# Side-chain replacements in a minibinder against a class I SAM-dependent methyltransferase

The starting design is a 64-residue helical minibinder, modelled against a class I SAM-dependent methyltransferase from Gammaproteobacteria, or possibly one domain of it. Nothing here is measured: all structures and outcomes come from computational prediction.

Target sequence: MTTTTQSSQLLTSVLQSVADDRHVTVLDMGSALPETVAFFSGQRCTLHFADLFAELPFVAAEEGPDIRTQLAALLRFPAHTRFDICLFWDLFNYLDSDAIAALQSILQPHIHPGTRAYGFGVHNRRAGASHHQYGILAADTLQIRQRPAPLPGYAPLPQSQLQNLLSGFSFDRSVLLADSRLELLMSARRP

Starting binder: SEKTLAEIVREALRKSIMKEYGGIDAKELHFYFRRIQAATEEELREKLDLLNREKLEEVIRRRR

A model of the two together, with the target as the first chain:
């Protein structure tokens, strides 16, 4: 398995947006990687992992549950849970518009004005998928692992459509990376 | 790249812990991950055998 690191000041900005001595609640939409768990163990933190990558693809089926029902079964949070940080990674690159709208709807009750989110889009939608798994080594450092198998359903949306579907978030900053990935800092949109 | 059997088992144990928790204290989870990482091959084999028995018993229980 190929593993690389990437420095990121945008990641630092997301992680520093929460109070140093306050308890933080984090949603990680990937798997529970040892480096990420070790990083957050240095502070008062509750971790929620909802590895949607493991359940791709989310597609409408003529028989069986609709996309929203599929997602709701995986995103079972206690009703009072409020996330301070949401780590979406590059998940949106593997979700269609219905799935993203459903995800936004399910997350909305768990968002508060201080919620920040971090993820990746792509600048050039015609570039091939990289199929990476992301973890956190340090406040300014990502660990990137090559997935052993390609993920199904790679079809990134235009950023304007993604922004409209993620209606509970505003896209505050983006950083274009040399490999055409687009780093995204998001915050809770005010009603 | 090639994974050792021990590495495969460690990954499986980490995934099993995560399926049972919605939200968990990061220090507590880190403690469990450290124990999994430090476990000997014999300890990993024993934990995997226990996990497989528990999953089978859960499947049987759900079919009632």
């Amino acid at each position: 398995m190929t593993t690389t690191t990437q420095s990121s000041q945008l990641l630092t900005s997301v992680l520093q947006s929460v109070a140093d001595d306050r308890h933080v609640t984090v949603l990680d939409m990937g798997s529970a990687l040892p480096e990420t768990v070790a990083f957050f163990s240095g502070q008062r933190c509750t971790l929620h992992f909802a590895d949607l990558f493991a359940e791709l693809p989310f597609v409408a089926a003529e028989e069986g549950p609709d996309i929203r029902t599929q997602l709701a079964a995986l995103l079972r949070f206690p009703a009072h849970t409020r996330f301070d940080i949401c780590l979406f990674w590059d998940l949106f690159n593997y979700l269609d518009s219905d799935a993203i709208a459903a995800l936004q709807s399910i997350l909305q009750p768990h968002i508060h004005p201080g919620t920040r989110a971090y993820g990746f889009g792509v600048h050039n939608r015609r570039a091939g998928a990289s199929h990476h798994q992301y973890g956190i080594l340090a406040a300014d450092t990502l660990q990137i692992r090559q997935r052993p198998a390609p993920l199904p359903g790679y079809a990134p949306l235009p950023q304007s459509q993604l922004q409209n579907l993620l209606s509970g978030f505003s896209f505050d900053r983006s950083v274009l990376l040399a490999d055409s990935r687009l780093e995204l800092l998001m915050s809770a949109r005010r009603p | 790249s090639e994974k050792t059997l021990a590495e495969i088992v460690r990954e499986a144990l980490r995934k099993s812990i995560m399926k049972e928790y919605g939200g968990i204290d990061a220090k507590e989870l880190h403690f469990y991950f450290r124990r999994i990482q430090a476990a000997t091959e014999e300890e990993l084999r024993e934990k995997l055998d226990l996990l497989n028995r528990e999953k089978l018993e859960e499947v049987i229980r759900r079919r009632r």

On the binder's first helix, R14 rests on target P34, and M18 on target A32 and F49. In the following loop, I24 forms a backbone hydrogen bond with target L47. The second helix lays A26, K27, L29, H30 and F33 across target residues between A32 and F49. Each mutant is made from, and compared with, the incumbent, the best design so far.

## D25A and K27M

What happens with D25A and K27M, when binder D25 only grazes target C45 and T46, while K27 leans on S41 and hydrogen-bonds to the backbone of S41 and Q43?

Predicted binding is much weaker, and the mutant has no reliable placement. Losing the lysine's hydrogen bonds may be responsible, but aspartate often stabilizes the start of a helix, so either replacement could matter.

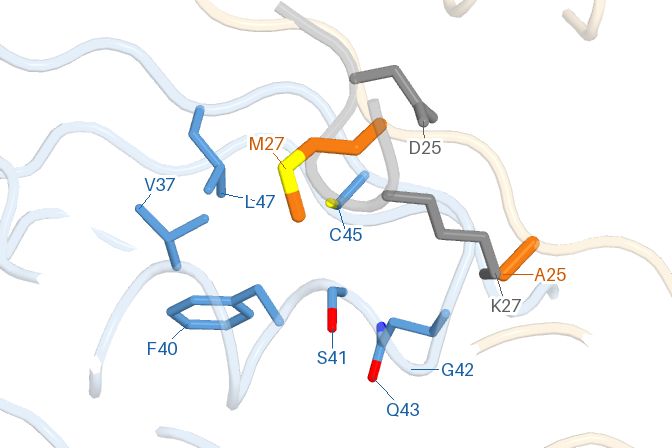
Binder replacements K27M and D25A near target S41, Q43 and C45, with old side chains in gray, new ones in orange and target residues in blue. Each close-up shows one of several predicted models, with close polar atoms joined by dashes; the text follows the consensus of the predictions, so the two can differ.

## S1E

How does S1E fare at the binder's tip, where serine brushes target M1?

Predicted affinity is about the same. Glutamate also only brushes M1, so its charge probably has little to act on.

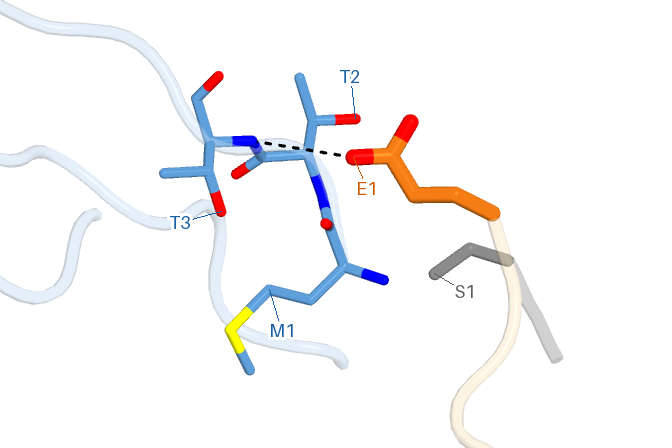
Binder S1E beside target M1, T2 and T3.

## S1G

What about S1G, which removes the side chain from that light contact with target M1?

The mutant ties with the incumbent in silico. Glycine forms a backbone hydrogen bond with M1, but a bond between two presumably mobile chain ends may be worth little.

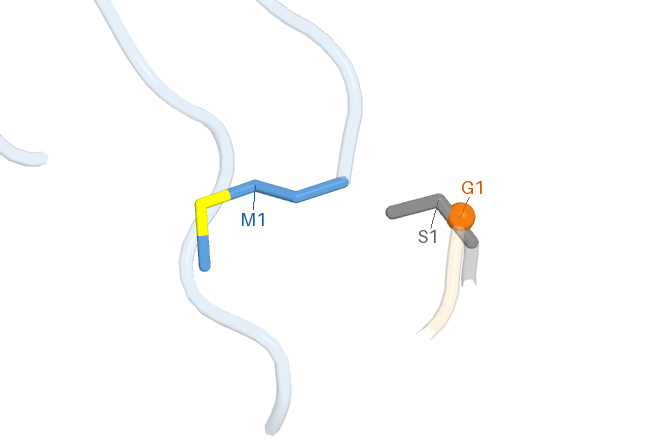
Binder S1G next to target M1.

## E11D

What follows from E11D, which shortens a first-helix side chain that has no lasting target contact?

Predicted binding is essentially unchanged. Aspartate makes no lasting contact either, and although binder R14 leaves target P34, that contact appears dispensable.

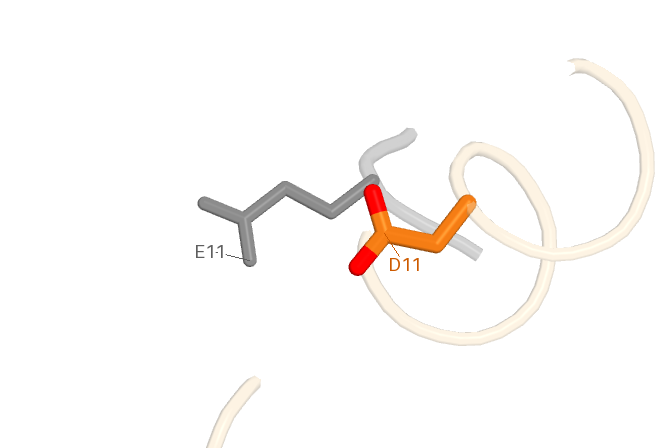
Binder E11D, with no target residue close enough to draw.

## F33M and E54G

How do F33M and E54G fare, when binder F33 lies against target A32, P34 and V37, and the loop residue E54 has no regular target partner?

This mutant comes out ahead in the prediction and becomes the incumbent, carrying both replacements forward. M33 keeps A32 and V37 but not P34, and G54 stays clear of the target. Binder R14 also loses P34, and M18 loses A32. These contacts do not explain the gain, and neither replacement can be credited alone.

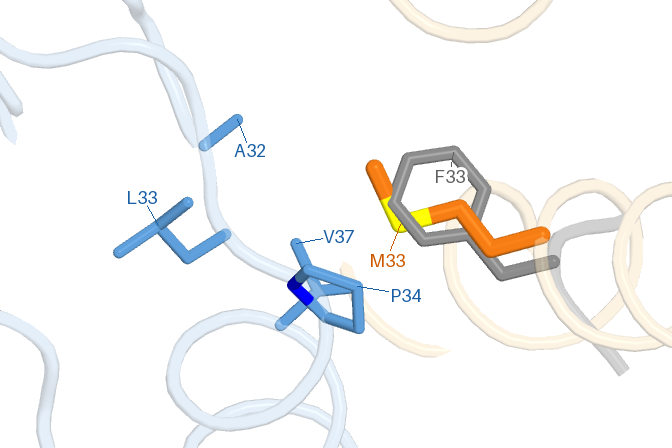
Binder F33M against target A32, P34 and V37.

## R14V

What does R14V do, now that the binder's first-helix arginine lies against target S31, A32 and F49?

It is predicted to boost binding greatly, and the mutant takes over as incumbent. Valine keeps A32 and F49 and lets go of S31. A compact nonpolar side chain probably suits this methyl group and aromatic ring better than a long, charged one.

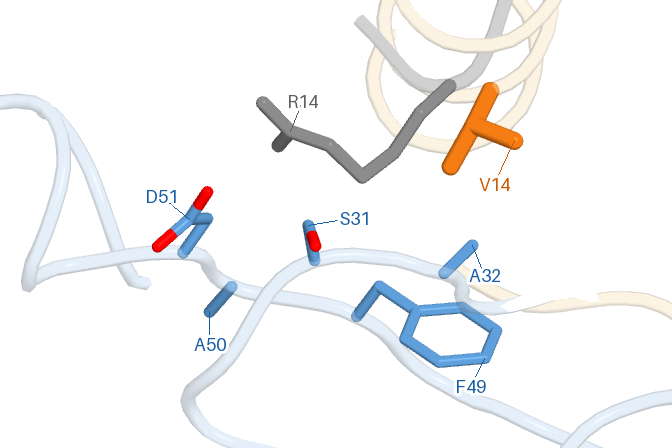
Binder R14V facing target S31, A32 and F49.

## V14L and I24M

What if V14L enlarges the binder residue on target A32 and F49, while I24M changes the loop residue whose backbone pairs with target L47?

Predicted affinity is far lower. L14 touches A32 but loses F49, while M24 retains the backbone bond. Leucine may fit the patch poorly, or the loop may need the stiffness of isoleucine, which branches close to the backbone.

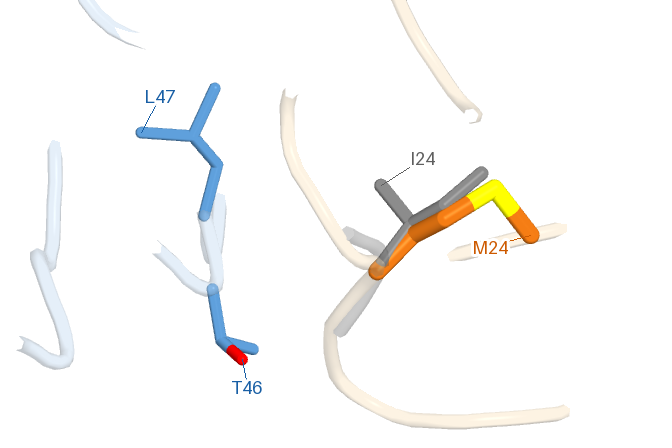
Binder I24M alongside target T46 and L47.

## M18H and M33L

What comes of M18H and M33L, when in the incumbent M18 sits on target H48 and F49, and M33 on P34 and V37?

The prediction puts the mutant about level, so the incumbent stays. H18 hydrogen-bonds to the backbone of target L74 and rests on F77, L33 keeps only V37, and the backbone of binder G23 gains a bond to target H48. The new contacts may offset the lost ones.

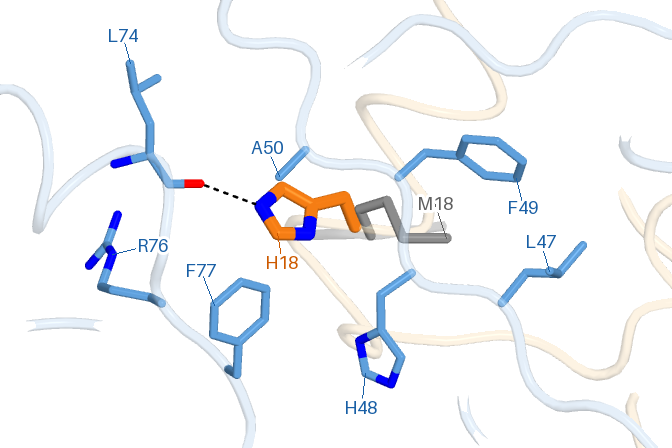
Binder M18H among target H48, F49, L74 and F77.

## I24Y and D25S

How does the binder's loop respond to I24Y and D25S, where I24 pairs its backbone with target L47 and D25 skims C45 and T46?

The mutant underperforms badly in silico. Y24 keeps the backbone bond and S25 skims only C45, while binder K27 loses its hydrogen bond to target S41. That suggests one or both original residues help position the start of the second helix.

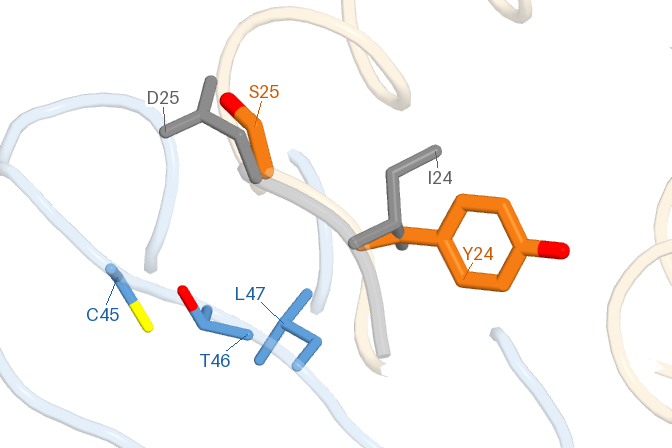
Binder I24Y and D25S along target C45, T46 and L47.

## M18W and A26M

What do M18W and A26M bring, given that binder M18 touches target H48 and F49, while A26 nestles among F40, S41, C45 and L47 and shares a backbone hydrogen bond with C45?

The pair is predicted to diminish binding sharply, and no trustworthy pose emerges. Methionine plausibly overfills the space around alanine, though the bulky tryptophan could contribute too.

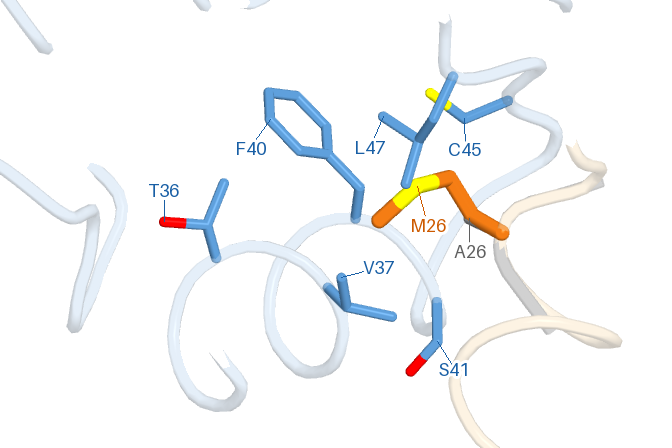
Binder A26M laid onto the earlier design's pose, among target F40, S41, C45 and L47.

## S1I and A26Q

And S1I with A26Q, where binder S1 now lightly touches target P148 and A26 sits against F40, S41, C45 and L47?

This mutant comes out far behind in the prediction and cannot be placed with confidence. Other replacements at position 1 make little difference, so suspicion falls on glutamine, which is larger and more polar than alanine.

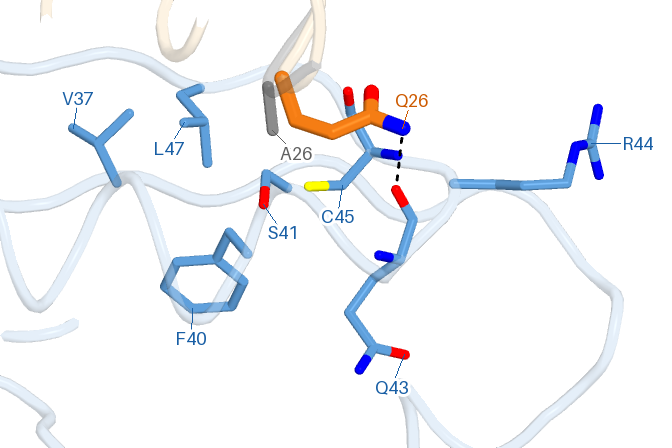
Binder A26Q near target F40, S41, C45 and L47.

## A26E

What does A26E do on its own, in that same niche by target F40 and L47?

Predicted binding is far weaker, with no dependable pose, so a replacement at position 26 is enough to cause a large loss. Burying a charge may add to the cost, but size is what glutamate, glutamine and methionine have in common. Each probably keeps the binder's backbone from reaching target C45.

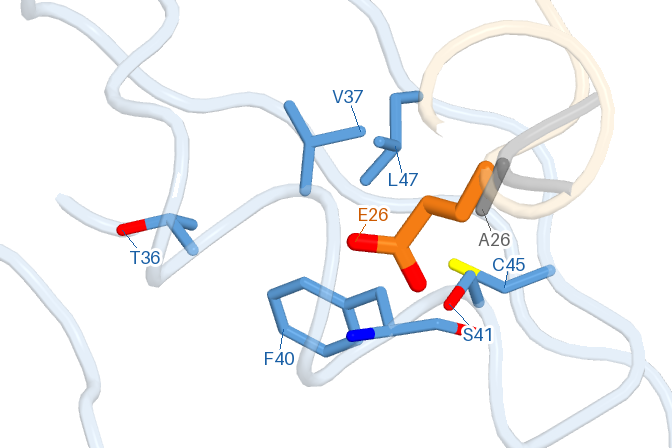
Binder A26E laid onto the earlier design's pose, beside target F40, S41, C45 and L47.

## V14F and H30S

Where do V14F and H30S lead, with binder V14 resting on target A32 and F49, and H30 on A38 and S41 of the target's helix?

They lead to much lower predicted affinity. F14 still touches A32 and F49, whereas S30 only just reaches V37, A38 and S41. Serine may leave a gap between the helices, and phenylalanine may crowd its site, but the two effects cannot be separated.

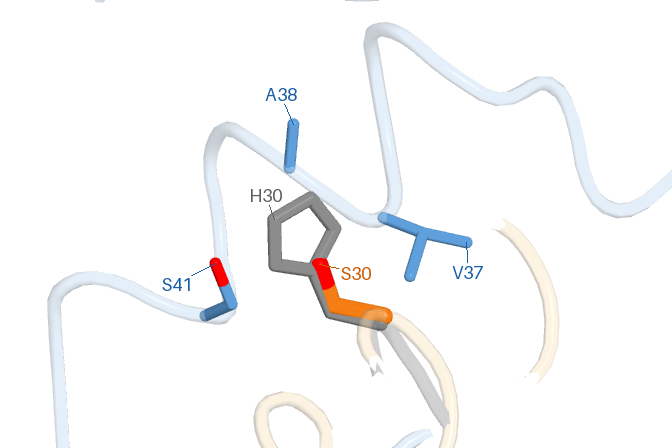
Binder H30S opposite target V37, A38 and S41.

## L29M and M33W

How does the binder's second helix take L29M and M33W, where L29 meets target V37 and F49, and M33 meets P34 and V37?

Predicted binding holds roughly steady, and neither replacement is kept. M29 has the same partners as leucine, while W33 covers A32, P34 and V37 and hydrogen-bonds to the backbone of A32. This surface seems to accept varied hydrophobic shapes, and extra contacts need not bring a gain.

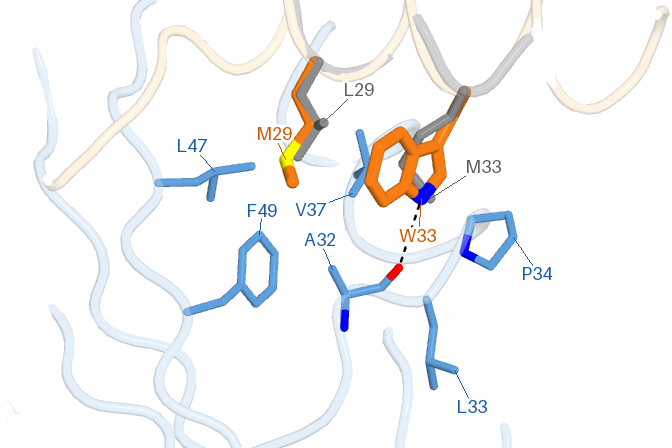
Binder M33W and L29M over target A32, P34, V37 and F49.

## G22V and M33V

What is the effect of G22V and M33V, when the backbone of binder loop residue G22 hydrogen-bonds to target H48, and M33 lies on P34 and V37?

The result in silico is a draw, leaving the incumbent in place. V22 trades the hydrogen bond for contact with target F77 and P78, and V33 reaches only P34. Gains and losses may cancel, or each may be small.

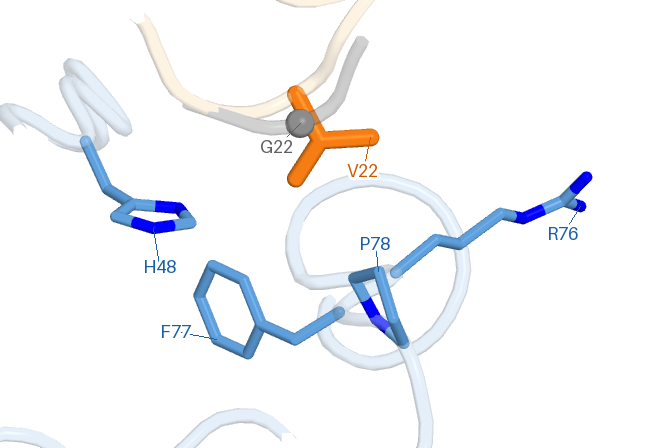
Binder G22V near target H48, F77 and P78.

## M33F and R63L

What happens when M33F restores phenylalanine over target P34 and V37, and R63L replaces an arginine in the binder's fourth helix that has no persistent target contact?

The mutant outperforms the incumbent in silico, and both replacements are kept. F33 adds A32 to its contacts with P34 and V37, while L63 stays off the target. The ring may cover this patch more fully, but the reverse replacement was also part of a gain, and an indirect effect of L63 cannot be excluded.

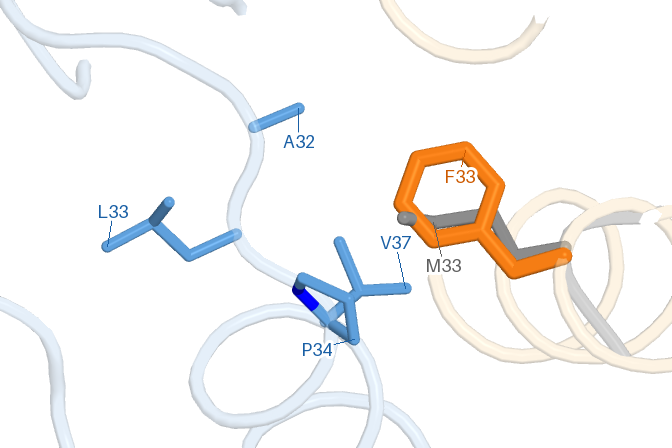
Binder M33F against target A32, P34 and V37.

## R14V, E54G and R63L together

The best design of the series differs from the start by R14V, E54G and R63L. Its predicted binding is far stronger than the start's, and its interface, which includes binder R10 on target P34, is modelled with confidence.

Its sequence: SEKTLAEIVREALVKSIMKEYGGIDAKELHFYFRRIQAATEEELREKLDLLNRGKLEEVIRRLR

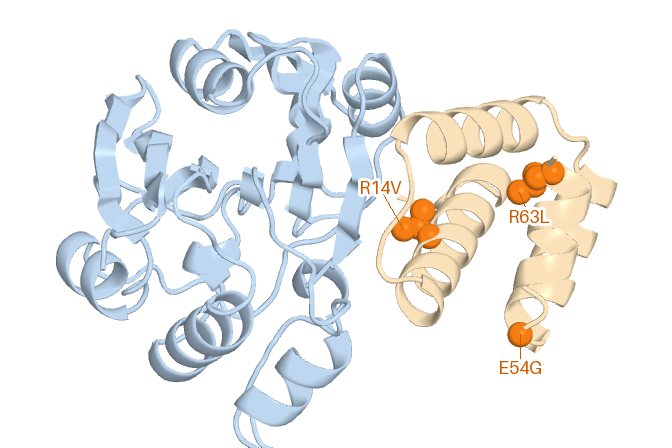
The whole final complex, with the target in pale blue, the binder in pale orange and side chains that differ from the start as orange spheres.

What does this target want from a binder?

The predictions favor a binder whose backbone pairs with the target's strand, through I24 to L47 and A26 to C45. The clearest side-chain preferences are a tiny alanine at binder position 26 and a compact, nonpolar valine at 14, against target A32 and F49.

With less certainty, since the evidence comes from paired replacements, they favor keeping binder I24 and D25 in the loop, K27 for hydrogen bonds to the target's backbone, and H30 against target A38 and S41. Binder positions 29 and 33 suit hydrophobic side chains around target V37, with latitude in shape, while 18 and 22 appear able to switch partners. The replacements tried at 1 and 11 matter little.

Above all, the predictions argue against long side chains at 26 and arginine at 14, and they give reason for caution with leucine or phenylalanine at 14.